# Editing a minibinder against a STAS/SEC14 domain protein

The target is a STAS/SEC14 domain-containing protein from Georgfuchsia toluolica.

Target sequence: MRAQPYHSGLSHSPEEKFQRTYYSEIVGYPTEKVTMSLSLRLEVRKTYLYAMVDGVFTLPEADRLFVRILDSCLEQGQSKVLVDYRSIRGSPPTTDVFLYGKFIALAYSSFAVKGLPPVKFAYVGNPPFASPHGVAEAAAVSRALDLFVTTDFDEALEWLGIAAPKAAK

Starting binder sequence: SIQDLLRRASDALIKLMTGEYVSERERETYRSFYEDLKRRKRAIEENPGLSKSRRLYKVLKAMIETFEENL

Folding the sequences together gives this model.
Amino acid sequence: MRAQPYHSGLSHSPEEKFQRTYYSEIVGYPTEKVTMSLSLRLEVRKTYLYAMVDGVFTLPEADRLFVRILDSCLEQGQSKVLVDYRSIRGSPPTTDVFLYGKFIALAYSSFAVKGLPPVKFAYVGNPPFASPHGVAEAAAVSRALDLFVTTDFDEALEWLGIAAPKAAK
Amino acid sequence: SIQDLLRRASDALIKLMTGEYVSERERETYRSFYEDLKRRKRAIEENPGLSKSRRLYKVLKAMIETFEENL
Repeated sequence: MRAQPYHSGLSHSPEEKFQRTYYSEIVGYPTEKVTMSLSLRLEVRKTYLYAMVDGVFTLPEADRLFVRILDSCLEQGQSKVLVDYRSIRGSPPTTDVFLYGKFIALAYSSFAVKGLPPVKFAYVGNPPFASPHGVAEAAAVSRALDLFVTTDFDEALEWLGIAAPKAAK
Repeated sequence: SIQDLLRRASDALIKLMTGEYVSERERETYRSFYEDLKRRKRAIEENPGLSKSRRLYKVLKAMIETFEENL
């Protein structure tokens, strides 16, 4: 007898691919592999927050990772963020990339209402995500998020107003 | 204003790309956003000192290209 497709309504937490506690109250319960296609590593550096994203792009997970970045900024008073997504994989449709750009601008506005000070964001990635389309950048900037997207790490630092180290660094 | 144009153009592009129904009147309005974006991009190209923001130029270019694929 394999696991039931549905728990009989009292399981609170966890978690199989059909885990039910989240789904009945807040969200479908996570399975670690399904909900963790993207990972985020935050490093507090001297003059900015470094946020490295790795894995396969999905819109819901990318959205959630950005909220985690905002939480860090609010908690720690950070005003300059470099999001490094050069390792991200996937081929999302252009609409998902536009929707991501819209989401991050709206999420920032929501946190600004809670007292988050102005934050500058620089995203560093590889084609096609940081490609000449600039689609996420366009969607976010159209809603006043202070965002810059580039393929060049030093250009991102320059945008943030941080003295760029020599290329050898 | 440029910010208002960008916001409206972005919303228009999302609607076009998601395949939602777009009336002929809406399509004409969206075409006007596209033409305005092109005019502003051309103004930057003809007067490089008018705007020194590389970001604005990239944004205009990206939106124009997306309209060309979906309008």

All structures here are computed, and the binding outcomes are judged from those models rather than measured.

## Round 1: S to I at position 10

Binder S10, in helix 1, hydrogen-bonds to target R143. Does isoleucine here hurt binding?

Prediction: Yes, it hurts binding. I10 rests against target F98, A138 and A139 but loses the hydrogen bond. The site may favor something small and polar.

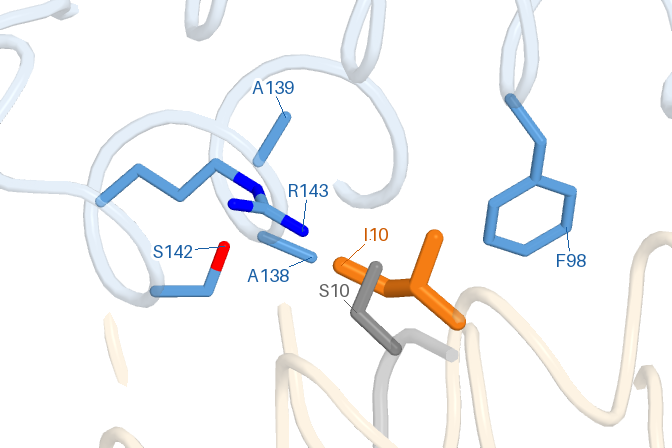
S to I at position 10 near target F98, A138 and R143, with the old side chain gray, the new one orange and target residues blue. Each close-up shows one of several predicted models, with close polar atoms joined by dashes; the text counts only contacts that most of the models share.

## Round 2: M to L at position 63

Binder M63, in helix 3, lies against target A138. Judge the leucine variant: does binding drop?

Prediction: No, it climbs. L63 touches target F98 as well as A138, so branched leucine probably fits this hydrophobic patch better. The edit carries forward.

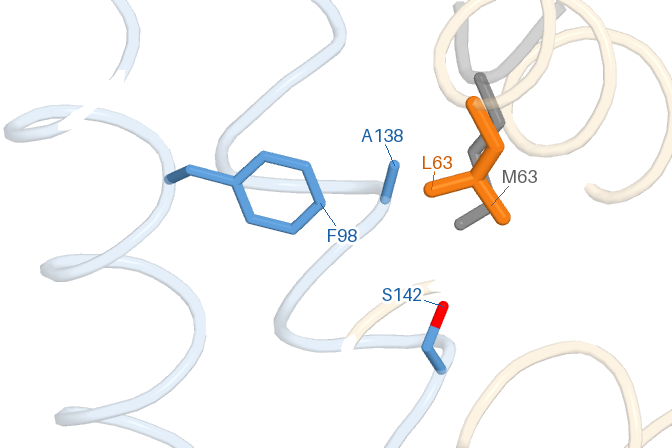
M to L at position 63, near target F98 and A138.

## Round 3: R to E at position 55

In helix 3, binder R55 touches target V141, forms a salt bridge with D146 and hydrogen-bonds to the L147 backbone. True or false: the glutamate variant binds less tightly than the best design so far.

Prediction: True, much less tightly. No reliable bound arrangement emerges. Target D146 likely repels the negative charge.

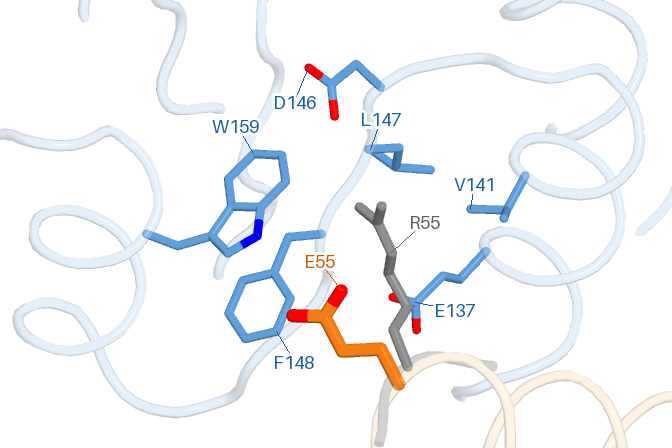
R to E at position 55, overlaid on the earlier pose near target V141, D146 and L147.

## Round 4: Q to S at position 3, D to Q at position 11

In helix 1, binder Q3 hydrogen-bonds to the backbone of target V141 and S142 and touches A144. Binder D11 forms a salt bridge with target R143. Which binds more strongly, this double variant or the best design so far?

Prediction: The best design so far, by a wide margin. The variant's placement is uncertain. Lost reach at position 3, lost charge at 11, or both could be responsible.

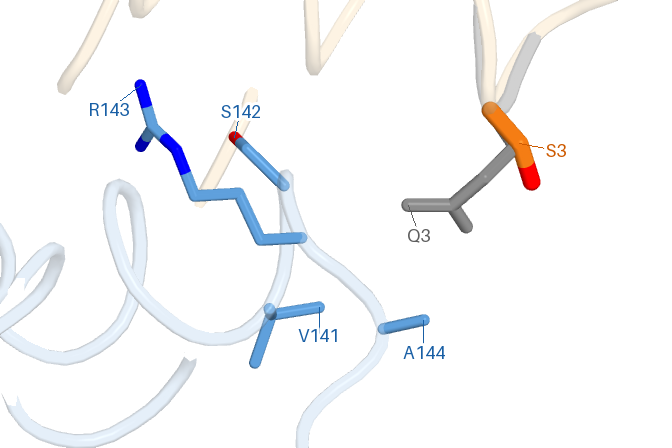
Q to S at position 3, overlaid on the earlier pose near target V141 and S142.

## Round 5: L to R at position 6

Binder L6, in helix 1, lies against target S142 and hydrogen-bonds to it through its backbone. How does arginine change binding?

Prediction: It erodes binding severely. The model cannot dock the variant convincingly. A long, charged side chain may not fit this close to the target helix.

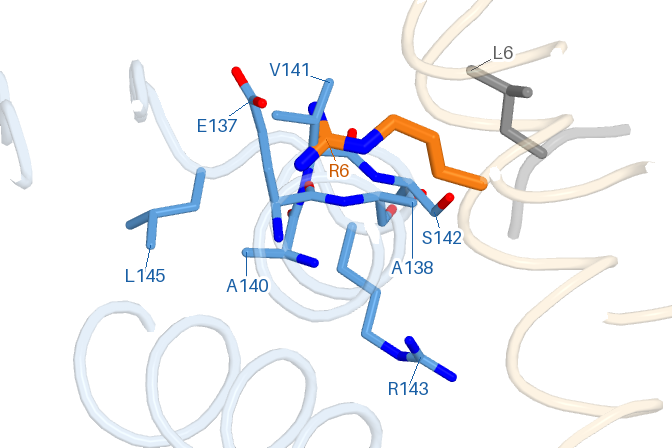
L to R at position 6, overlaid on the earlier pose near target S142 and R143.

## Round 6: D to W at position 11

Binder D11 pairs with the positive charge of target R143. Is the tryptophan variant expected to keep, gain or lose binding?

Prediction: Likely to lose a great deal. No dependable complex appears. Neither tryptophan nor round 4's glutamine can form the salt bridge, suggesting that the charge matters.

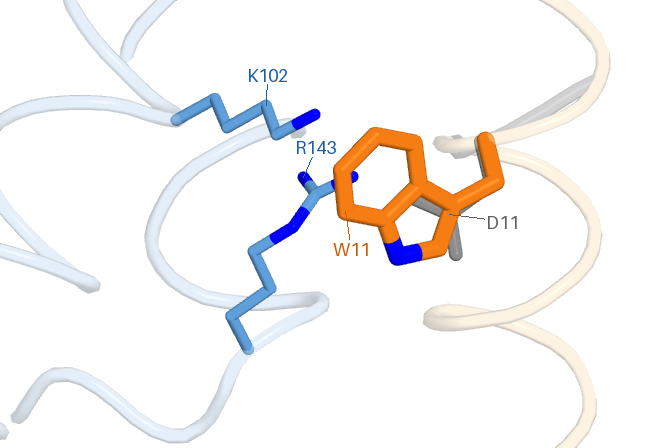
D to W at position 11, overlaid on the earlier pose near target K102 and R143.

## Round 7: A to V at position 62

Binder A62, in helix 3, only grazes target G134 and A138. Does valine hurt binding?

Prediction: No, it helps. V62 nestles against target H133, V135 and A138, its extra methyl groups probably filling a gap. The edit is kept.

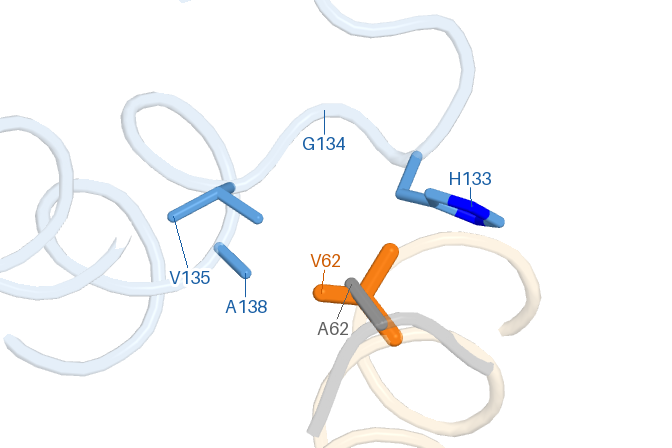
A to V at position 62, near target H133, V135 and A138.

## Round 8: E to K at position 65

Binder E65, in helix 3, hydrogen-bonds to target H133. Judge the lysine variant: does binding drop?

Prediction: No, it holds steady. K65 leans on H133 without the hydrogen bond, which therefore seems dispensable. The design keeps E65.

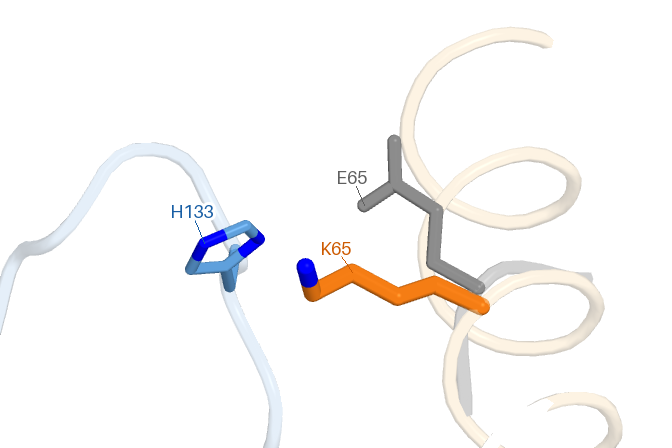
E to K at position 65, near target H133.

## Round 9: L to M at position 63

Binder L63 now sits against target F98. True or false: restoring methionine makes binding less tight.

Prediction: True, binding weakens. M63 misses F98 and only brushes target A138 and S142. As in round 2, reaching the aromatic ring seems useful.

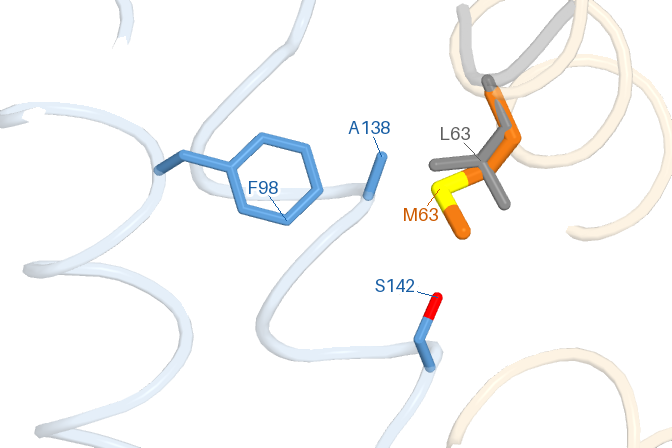
L to M at position 63, near target F98, A138 and S142.

## Round 10: Q to I at position 3

Binder Q3 touches target A144 and hydrogen-bonds to the V141 and S142 backbone. Which binds more strongly, the isoleucine variant or the best design so far?

Prediction: The best design so far, by a large margin. I3 scarcely reaches S142, and binder R7 loses its backbone hydrogen bond there. Glutamine's long, polar side chain probably anchors this end of helix 1.

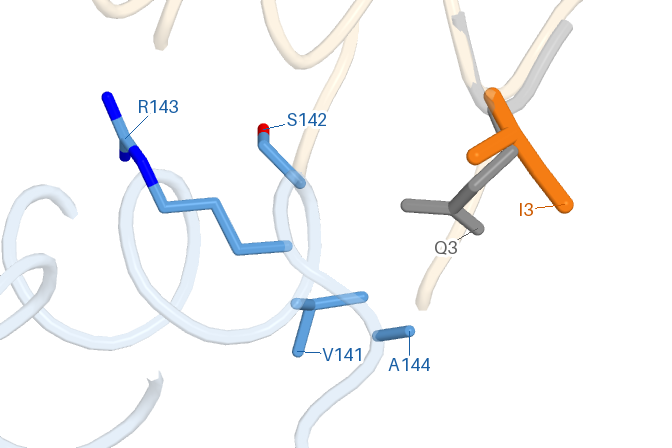
Q to I at position 3, near target V141, S142 and A144.

## Round 11: V to I at position 59, E to D at position 65

In helix 3, binder V59 contacts target A138 and V141, while binder E65 hydrogen-bonds to target H133. How does this pair of edits change binding?

Prediction: It leaves binding about as is. I59 adds contact with target E137, D65 makes no lasting contact, and binder R55 switches its salt bridge from target D146 to E137. The edits may be harmless or may offset each other. Neither is kept.

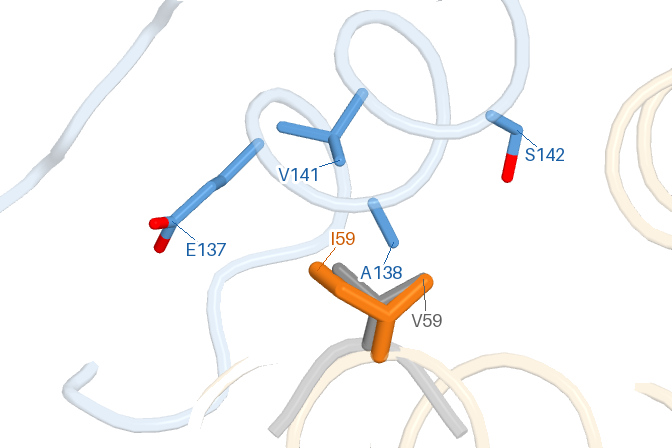
V to I at position 59, near target E137, A138 and V141.

## Round 12: S to D at position 10

Binder S10 hydrogen-bonds to target R143. Should aspartate keep, gain or lose binding?

Prediction: Likely to lose binding. D10 forms a salt bridge with R143 but also presses against target F98, A139 and S142, and binder L13 loses contact with F98. Crowding and a partly buried charge may outweigh the bridge.

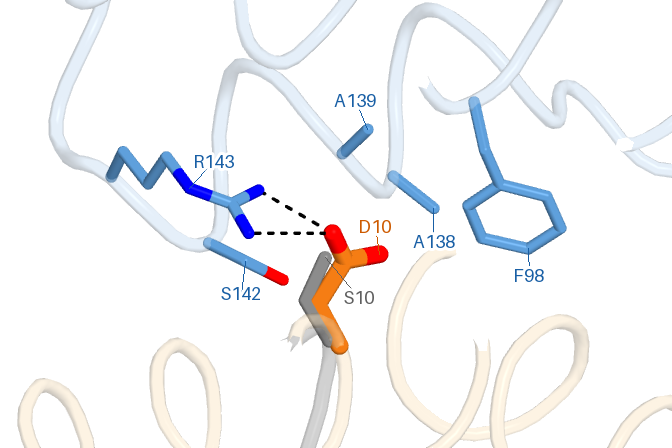
S to D at position 10, near target F98, A139 and R143.

## Round 13: I to V at position 14, S to A at position 51

Binder I14, in helix 1, touches target F98, L99 and K102. Binder S51, in helix 3, has no persistent target contact. Do these edits hurt binding?

Prediction: No, they help. V14 retains only F98 and L99, A51 stays off the interface, and binder D11 loses a salt bridge with target K102. The contacts do not explain the gain, and neither edit can be credited alone. Both carry forward.

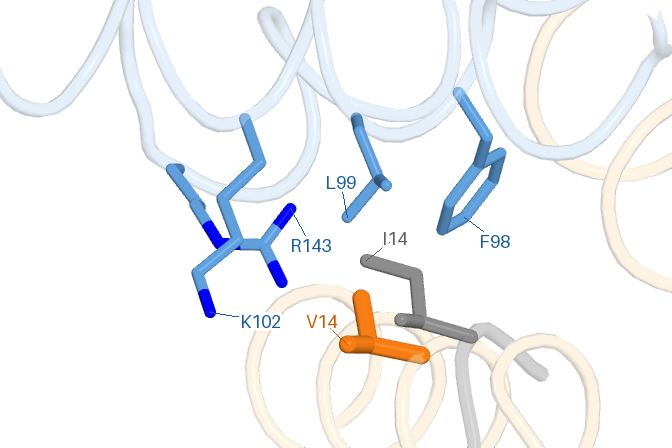
I to V at position 14, near target F98, L99 and K102.

## Round 14: V to L at position 14, M to E at position 17

In helix 1, binder V14 contacts target F98 and L99, and binder M17 contacts target T94, T95 and F98. Judge the double variant: does binding drop?

Prediction: Yes, it drops. L14 keeps the same partners, but E17 loses T95 and binder L63 leaves F98. A charge beside the aromatic ring may be costly, though either edit could contribute.

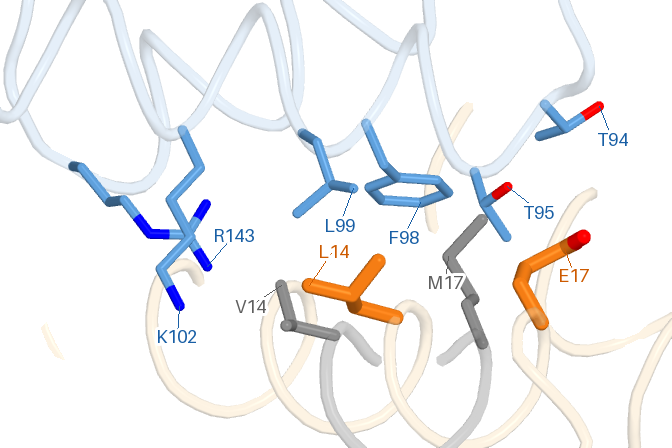
V to L at position 14 and M to E at position 17, near target T94, T95, F98 and L99.

## Round 15: M to V at position 17

Binder M17 spans target T94, T95 and F98. True or false: the valine variant binds less tightly than the best design so far.

Prediction: True, far less tightly. V17 touches only T95, and binder L63 again loses F98. Methionine's length seems to matter as well as its hydrophobicity.

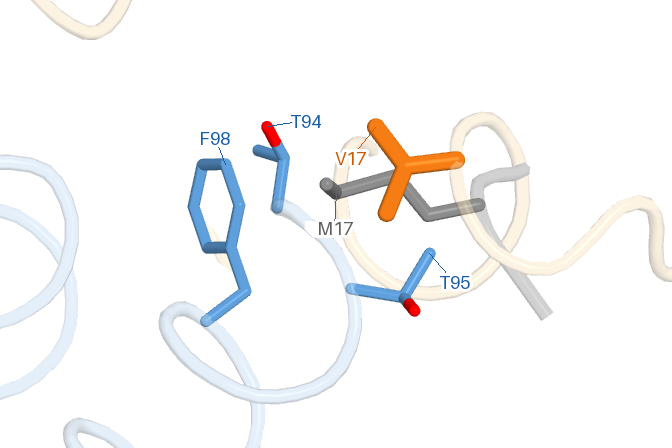
M to V at position 17, near target T94, T95 and F98.

## Round 16: S to D at position 10

Binder S10 still hydrogen-bonds to target R143, now in a design carrying V14 and A51. Which binds more strongly here, serine or aspartate?

Prediction: Serine, by a wide margin. D10 bridges to R143 and contacts target F98 and A139, while binder L13 and L63 both lose F98. That broader disruption may explain the steeper fall than in round 12.

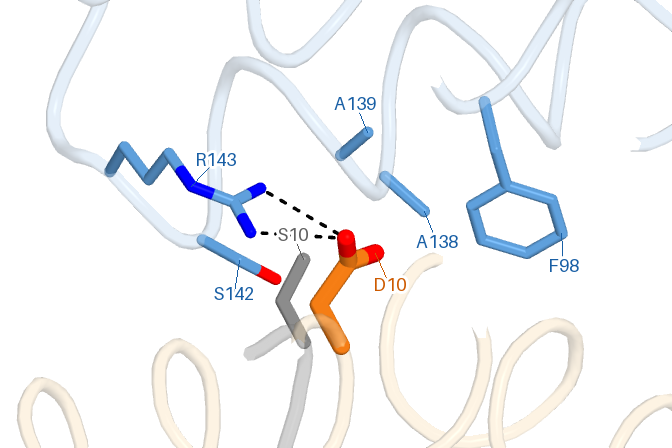
S to D at position 10, near target F98, A139 and R143.

## Round 17: S to T at position 10

Threonine adds a methyl group to binder S10, whose hydroxyl bonds to target R143. How does this change binding?

Prediction: It erodes binding sharply. T10 touches target F98 and S142 but loses the R143 hydrogen bond, and binder R7 loses its backbone bond to S142. Every replacement tried here is larger than serine, suggesting that space is tight.

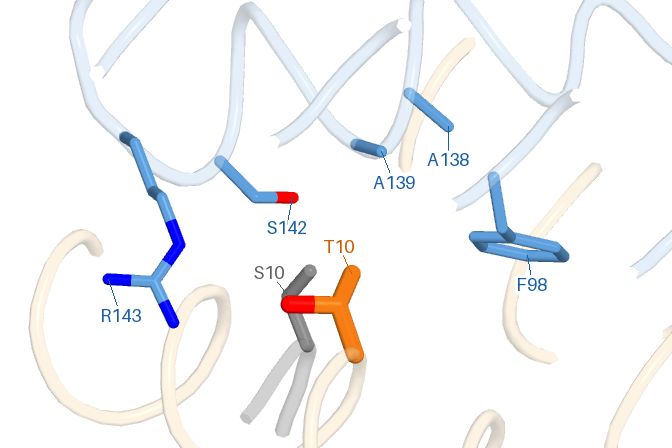
S to T at position 10, near target F98, S142 and R143.

## Round 18: R to K at position 55

Binder R55 forms a salt bridge with target D146. Is lysine expected to keep, gain or lose binding?

Prediction: Likely to keep it. K55 trades the bridge for contact with target V141 and a hydrogen bond to the L147 backbone. Together with round 3, this suggests that positive charge matters more than the exact pairing. R55 stays.

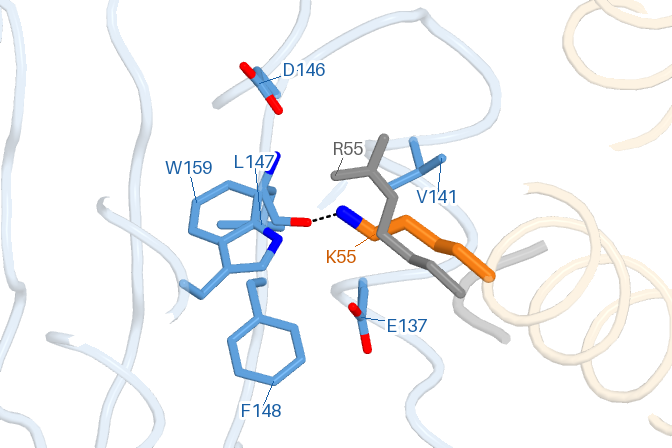
R to K at position 55, near target V141, D146 and L147.

## The final design

The best design overall comes from round 13 and carries V14, A51, V62 and L63. It is predicted to bind far better than the starting design, with a confidently modelled interface.

Final binder sequence: SIQDLLRRASDALVKLMTGEYVSERERETYRSFYEDLKRRKRAIEENPGLAKSRRLYKVLKVLIETFEENL

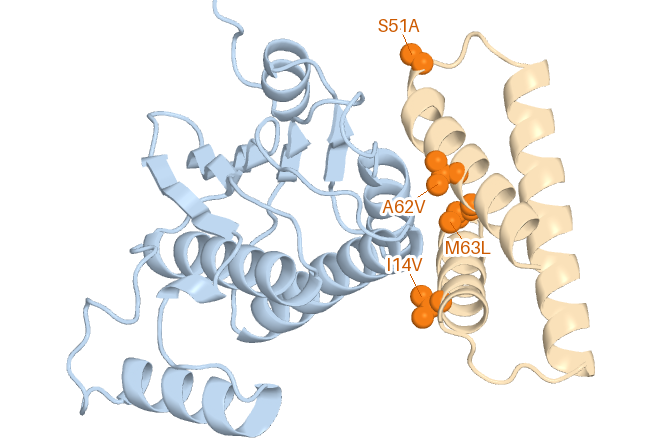
The final complex, with the target pale blue, the binder pale orange and side chains that differ from the start as orange spheres.

## What this target wants

The predictions favor hydrophobic cover around target F98, supplied by binder L13, V14, M17 and L63. Methionine's reach suits position 17, and leucine is preferred to methionine at 63. Binder V59 and V62 pack around target A138, with valine preferred to alanine at 62.

Along target V141 to R143, they favor a binder with glutamine at 3 for backbone hydrogen bonds, leucine at 6, small polar serine at 10 and negatively charged aspartate at 11. Position 55 suits arginine or lysine near target D146. Binder K58 pairs with target E137 but is never varied, while position 65 appears tolerant.

They disfavor enlarging position 10, shortening 17 to valine, losing the polar reach at 3, and placing arginine at 6, tryptophan at 11 or glutamate at 55.